A nanobody against a WYL domain-containing protein

The surface this nanobody covers is a patch of beta strands, edged by a loop on one side and a helix on the other. It belongs to a WYL domain-containing protein from Acidithiobacillus ferriphilus. All structures and effects on binding here are a model's predictions, and none has been measured.

Target sequence: RTNLRFAVQGSPITLRVQAKLQIAHLLEERPIGAHQAIEARGRTWVTFRADVEDSEALRWWILSFGTGLKVLGPADLVKSLRETTAAMAKYYARRARETQPNMPAPKADIS

Starting nanobody: QVQLQESGGGLVQAGGSLRLSCAASGSVSDLVVWTWYRQAPGKQREWVATMLDEGDISYASSVEGRFTLSRDNAKNTVYLQMNSLKPEDTAVYYCNLIQYSGNYWGQGTQVTVSS

Folding the sequences together gives this model.
Amino acid sequence: RTNLRFAVQGSPITLRVQAKLQIAHLLEERPIGAHQAIEARGRTWVTFRADVEDSEALRWWILSFGTGLKVLGPADLVKSLRETTAAMAKYYARRARETQPNMPAPKADIS
Amino acid sequence: QVQLQESGGGLVQAGGSLRLSCAASGSVSDLVVWTWYRQAPGKQREWVATMLDEGDISYASSVEGRFTLSRDNAKNTVYLQMNSLKPEDTAVYYCNLIQYSGNYWGQGTQVTVSS
């Protein structure tokens, strides 16, 4: 049963994520990877670490949770997710500058 | 590596206020989780407050309304403003930071609230 989860070729990484409670419950039942441990626990969230194979399947799995799973690291995975989510946001953004005909003044101190 | 330096603990009378600080040095990411915990003698460590990101701050019910967590991004520092202190708040307060590279702890700062 263990032979196919994230079996795509990849380098091992230490994944750190913050999960909302409903998702955290799922991750305790079906661990992300080896050496999974809870690193912090609050009332509405749990932070996990786990050793996983780095793969495209991992990225798809992470994205399937939407805003319920926040990846803290590794840094290159975070970079990849930033790029993907930024591109996705463009698909759903309202038309640029849906404002009154008056021009909003840009902040003069923005450099 | 990240090192955390806590400060601001001390002795205060019930009803008083203290402000704890936790300054992080080293390679601090922009995606971090800051948490304060506390531990009274003979008790398990208790979660106090967590900053998930700007505008997403959670508090334990025992401190909500009395404690305020804030941060100064330029200094990589978080603050725990503790008002209306009670003897039950007496504990060692620990700062915790989790980021891509690890889970980091300060050494703790003692807060003692006398009646």

Residues are numbered sequentially along each chain, not by an antibody scheme, and CDR1 to CDR3 are the nanobody's binding loops. Every replacement is in the nanobody. Each variant is built on and compared with the reference, the best design so far, which changes only when a variant outranks it.

Q: What does aspartate in place of Ser58, in CDR2, do?

A: It scores far above the starting design and becomes the reference. Serine only grazes the target's Thr44. Aspartate forms a salt bridge with the target's Arg43 and hydrogen bonds to that residue's backbone, Thr44 and Trp45. A carboxylate probably suits this loop because it can accept several hydrogen bonds.

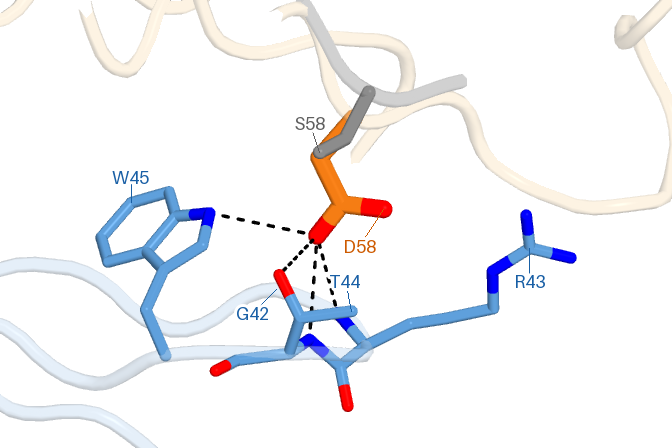
Aspartate in place of Ser58 beside target Arg43, Thr44 and Trp45, with the old side chain gray, the new one orange and the target blue. These views use one predicted model apiece and draw its polar contacts as dashes; the text goes by what most predictions agree on, which may be fewer bonds.

Q: How does leucine in place of Tyr100, in CDR3, fare?

A: It is predicted to be strongly deleterious. Tyr100 hydrogen bonds through its backbone to the target's Arg16, while the leucine variant has no reliable placement on the target. Leucine has the same backbone, so the tyrosine side chain may help position the loop.

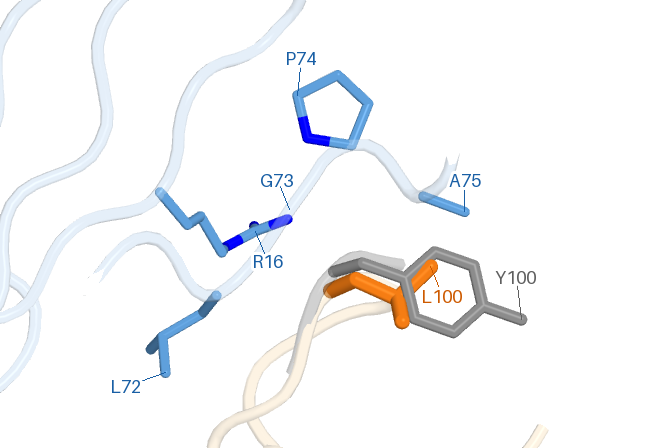
Leucine in place of Tyr100, with target Arg16, Pro74 and Ala75.

Q: What about tryptophan in place of both Leu31 (CDR1) and Asp58, with aspartate in place of Leu52 (CDR2)?

A: The variant ranks far lower. In the reference, Leu31 rests on the target's Val78, Leu52 on its Trp45, and Asp58 bonds to its loop. The model now cannot dock the nanobody with confidence. Added bulk or a charge against Trp45 could be responsible, but the replacements cannot be separated.

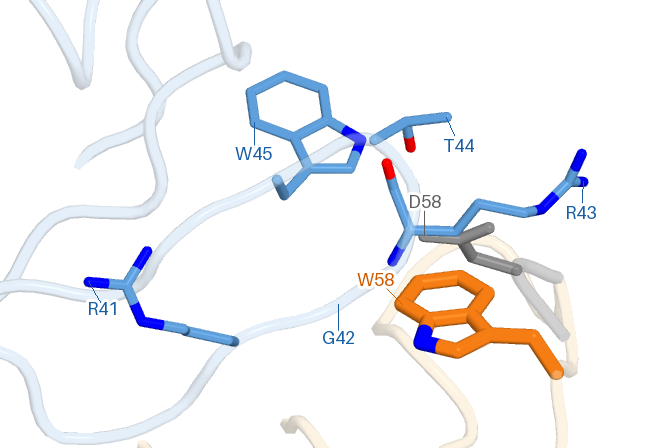
Tryptophan in place of Asp58, with target residues Arg41 to Trp45.

Q: How does arginine in place of Tyr59, in CDR2, compare?

A: It is superior by the score and is carried forward. Both residues make the same backbone hydrogen bond to the target's Arg43. Meanwhile, Asp58 loses its salt bridge and its bond to the target's Trp45, so the contacts do not explain the gain.

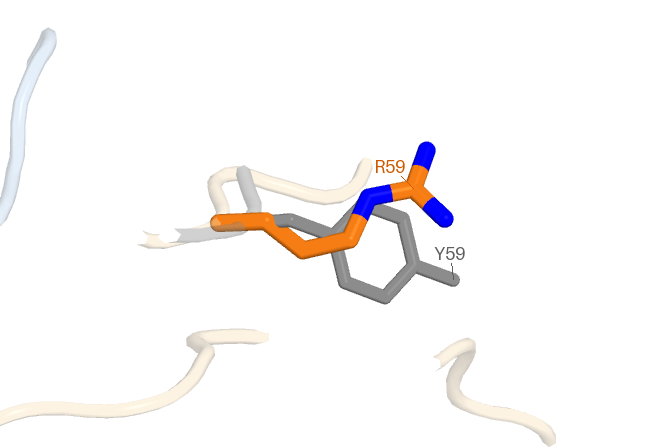
Arginine in place of Tyr59, with no target residue near enough to draw.

Q: What follows from glutamine in place of Thr35, in CDR1?

A: The variant scores below the reference. Threonine has no consistent target contact, and glutamine just brushes the target's Ala40. In this setting, the longer polar side chain may approach the surface without finding a hydrogen-bond partner.

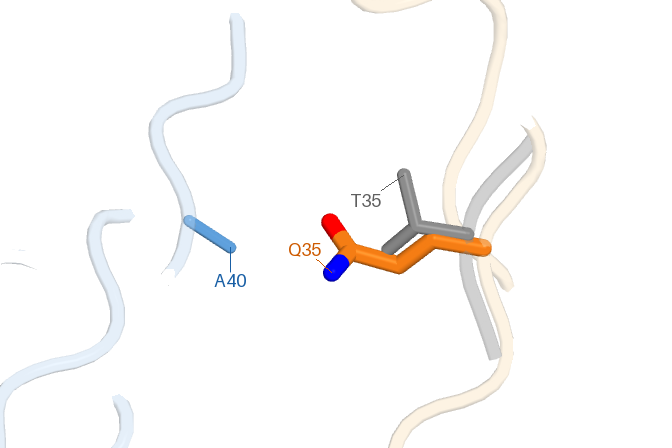
Glutamine in place of Thr35, with target Ala40.

Q: What happens with phenylalanine in place of Leu52 and, in CDR3, leucine in place of Ile98 and serine in place of Asn103?

A: This is expected to be a much weaker binder. Phe52 spreads over the target's Gln18, Gly42, Trp45 and Thr47, and Leu98 keeps isoleucine's contacts, but Ser103 loses the target's Glu39. The nanobody also shifts, pulling its framework Trp47 off the target loop. No one replacement can be blamed.

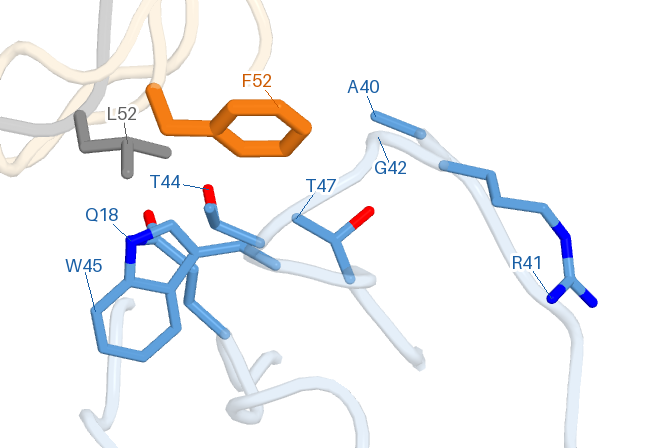
Phenylalanine in place of Leu52, with target Gln18, Gly42, Trp45 and Thr47.

Q: How about serine in place of both Asp58 and Asn103, with tyrosine in place of Arg59?

A: It is far inferior by the score. Ser58 loses aspartate's hydrogen bonds to the target loop, and Ser103 only skims the target's Arg16 and Glu39. Tyr59 keeps the backbone bond. Undoing both earlier gains plausibly accounts for much of the drop.

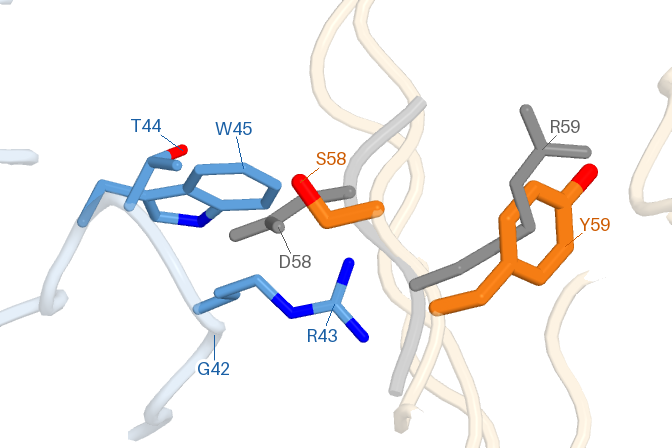
Serine in place of Asp58 and tyrosine in place of Arg59, with target residues Gly42 to Trp45.

Q: What does phenylalanine in place of Leu52 do alone?

A: It ranks much lower. The ring keeps the target's Trp45 and adds its Gln18 and Gly42, but position 52 loses its backbone bond to the target's Lys70, and Tyr100 loses its bond to Arg16. With these neighbors, the ring may fit only by disturbing other contacts.

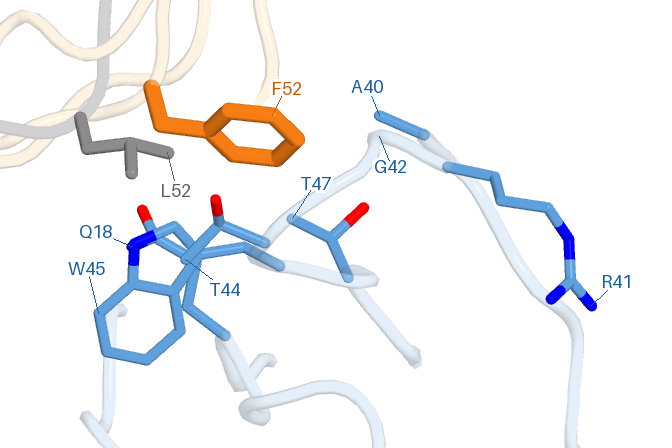
Phenylalanine in place of Leu52, with target Gln18, Gly42 and Trp45.

Q: What comes of combining glutamine in place of Thr35, phenylalanine in place of Leu52 and glycine in place of Glu54, in CDR2?

A: The combination is predicted to be beneficial and becomes the reference. Gln35 now hydrogen bonds to the backbone of the target's Glu39. Phe52 covers the target's Gln18, Ala40 to Gly42, Trp45 and Thr47, and the nanobody's Asp53 gains backbone bonds to Gln18 and Lys70. Glu54 had no lasting contact, and Gly54 hardly reaches the target's Lys70.

Two of these replacements were deleterious alone, so context matters. Flexible glycine may let CDR2 settle around the ring, but it is not tested by itself.

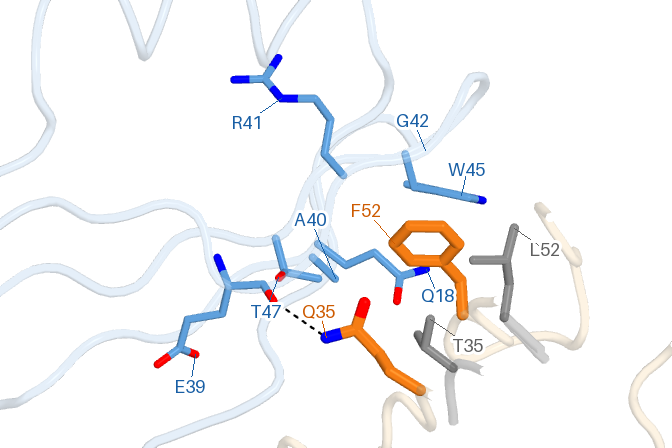
Phenylalanine in place of Leu52 and glutamine in place of Thr35, with target Gln18, Glu39, Ala40 and Trp45.

Q: What is the effect of isoleucine in place of Val33 (CDR1), tyrosine in place of Ile98 and lysine in place of Asn103?

A: The variant scores far below the reference. Ile33 presses on the target's Thr47 and Leu72, which valine only grazed. Tyr98 extends beyond the target's Glu39 to Arg16, Thr47 and Leu72, and Lys103 adds a salt bridge to Glu39. Yet Phe52 loses the target's Arg41 and Tyr100 its Pro74, suggesting that the combined bulk displaces existing contacts.

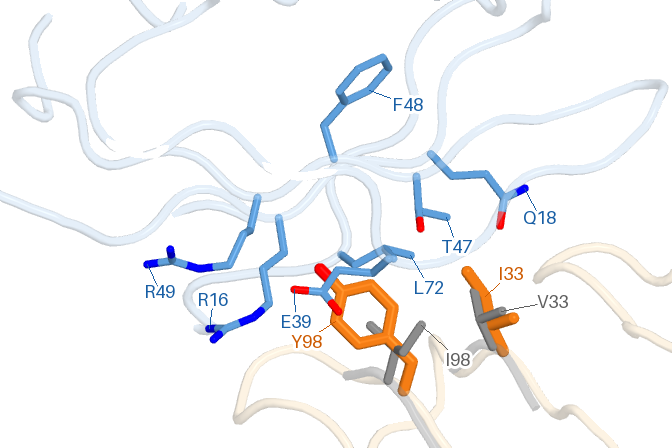
Tyrosine in place of Ile98 and isoleucine in place of Val33, with target Arg16, Glu39, Thr47 and Leu72.

Q: Where do leucine in place of Gln35, histidine in place of Asp58 and glutamine in place of Tyr100 lead?

A: Together they are predicted to be strongly deleterious. The old residues engage the target's Glu39 backbone, its Arg43 backbone, and its Pro74 and Ala75, respectively. No dependable complex is predicted with all three changed, so their shares are unknown.

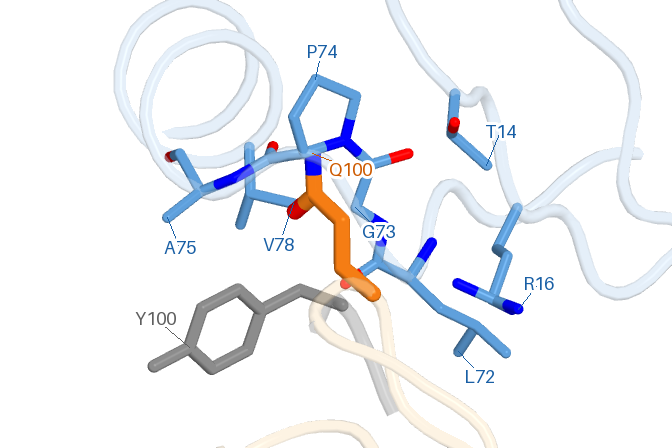
Glutamine in place of Tyr100, overlaid on the earlier pose, with target Arg16, Pro74 and Ala75.

Q: How does leucine in place of Asp58 rank?

A: Much lower. Leucine still lies against the target's Gly42 and Arg43, but its side chain cannot hydrogen bond to the Arg43 backbone. The nanobody's Glu64 also loses its salt bridge to Arg43. Packing alone seems insufficient here.

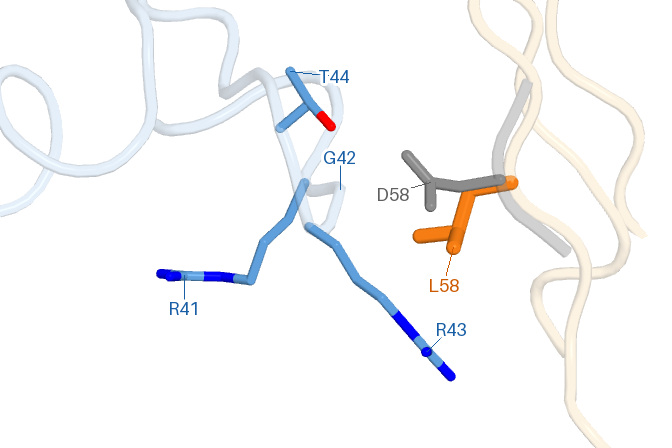
Leucine in place of Asp58, with target residues Arg41 to Thr44.

Q: What does tryptophan in place of Gly54 bring?

A: A much weaker binder is expected. Tryptophan lies against the target's Trp45 and Lys70, where glycine made almost no contact, but Phe52 lifts off the target's Ala40 to Gly42. The bulky side chain probably keeps CDR2 from seating as before.

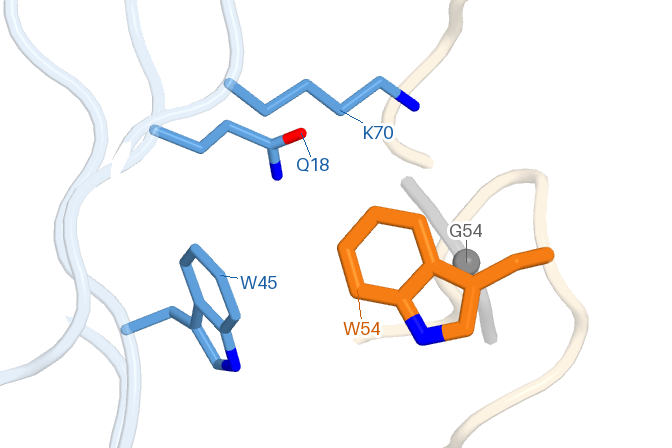
Tryptophan in place of Gly54, with target Gln18, Trp45 and Lys70.

Q: And threonine in place of Gly102, in CDR3?

A: It is far inferior by the score. Both residues only skim the target's Arg16. The nanobody's Tyr100 and Ser101 gain hydrogen bonds, but Tyr100 leaves the target's Pro74 and Asn103 leaves its Glu39. Branched threonine may reshape a loop that relies on glycine's flexibility.

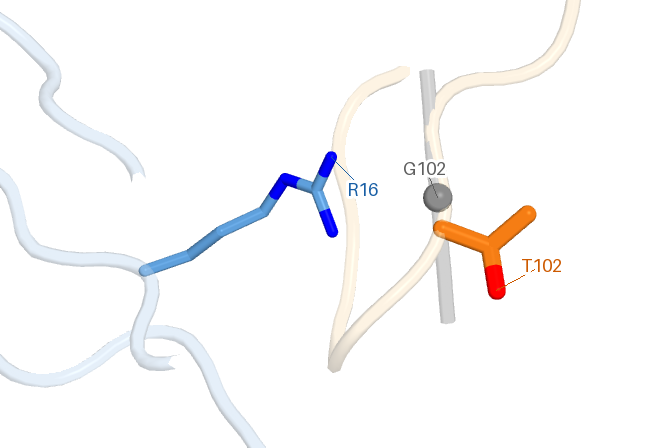
Threonine in place of Gly102, with target Arg16.

Q: What results from tryptophan in place of Asp30 (CDR1), tyrosine in place of Asp56 (CDR2) and phenylalanine in place of Tyr100?

A: The variant ranks far lower, and its position on the target is uncertain. In the reference, Asp30 forms a salt bridge with the target's Arg82, Asp56 hydrogen bonds to its Trp45, and Tyr100 rests on its Pro74 and Ala75. Losing two carboxylates may be enough, so the tyrosine hydroxyl's importance remains open.

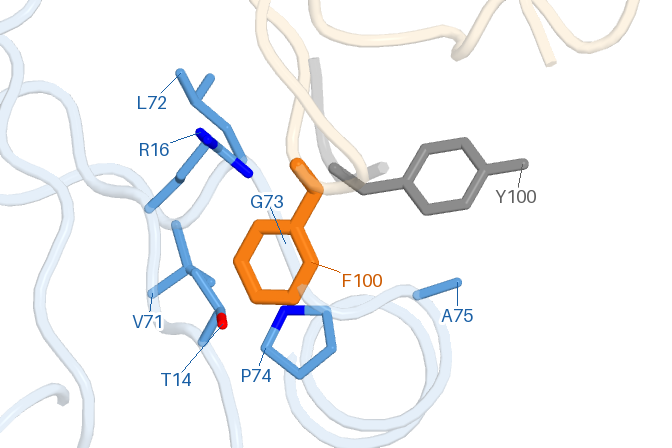
Phenylalanine in place of Tyr100, overlaid on the earlier pose, with target Arg16, Pro74 and Ala75.

Q: How do phenylalanine in place of Leu31, leucine in place of Phe52 and serine in place of Asp58 fare?

A: They score far below the reference. On the target, Phe31 keeps Val78 but loses Leu72, Leu52 gives up Arg41 and Thr47, and Ser58 bonds to the backbone of Arg41 instead of Arg43. The nanobody's Asp56 gains hydrogen bonds, but Asp30 and Asp53 lose contacts. The cause may be shared.

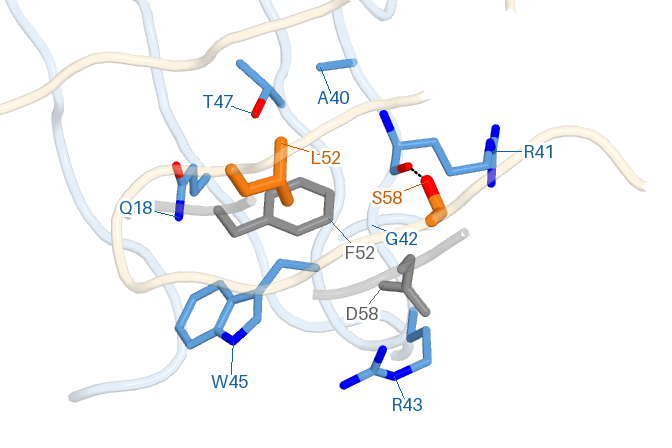
Leucine in place of Phe52 and serine in place of Asp58, with target Gln18, Arg41, Arg43 and Trp45.

Q: What does glutamate in place of Asp53, in CDR2, change?

A: It is predicted to be neutral, and the reference stays. Both acids make backbone bonds to the target's Gln18 and Lys70 and a salt bridge with Lys70. Glutamate packs against the target's Leu72 instead of Lys70, so the extra length appears tolerated.

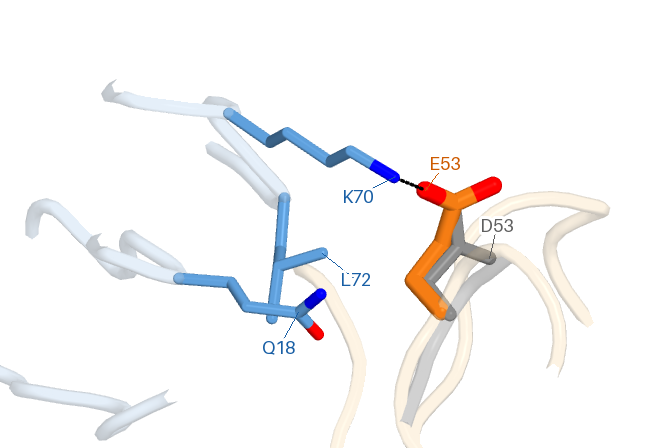
Glutamate in place of Asp53, with target Gln18, Lys70 and Leu72.

The best design overall carries Gln35, Phe52, Gly54, Asp58 and Arg59. It ranks far above the start, with a confidently predicted interface.

Final nanobody: QVQLQESGGGLVQAGGSLRLSCAASGSVSDLVVWQWYRQAPGKQREWVATMFDGGDIDRASSVEGRFTLSRDNAKNTVYLQMNSLKPEDTAVYYCNLIQYSGNYWGQGTQVTVSS

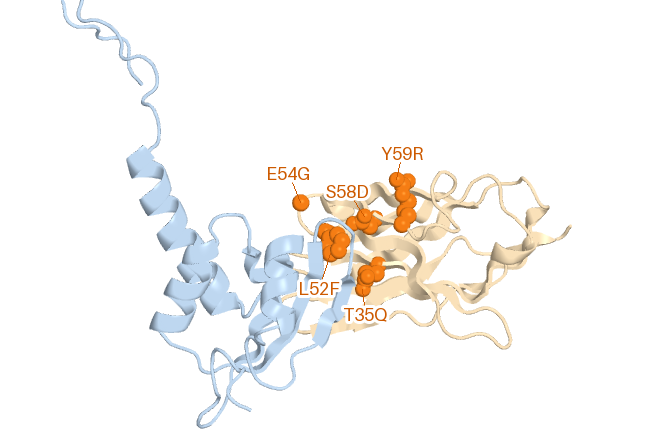
The final complex, with the target pale blue, the nanobody pale orange and the side chains that differ from the start as orange spheres.

The predictions favor acidic nanobody residues along this target's polar and basic edges: Asp58 and Glu64 at its Arg43, either acid at position 53 by its Lys70, Asp56 at its Trp45 and Asp30 at its Arg82. Among these, the evidence is strongest for Asp58. Phe52 is favored over the target's strands when accompanied by Gln35 and Gly54. Tyr100 and Leu31 cover the nonpolar patch from the target's Leu72 to Val78, while Ile98 and Asn103 meet its Glu39. Arg59 is favored for reasons the contacts do not reveal.

The predictions argue against leucine at positions 58 or 100, tryptophan at 54, threonine at 102, and enlarging 33, 98 and 103 together. Added contacts often come with lower rankings here, so the favored side chains are those that fit alongside their neighbors.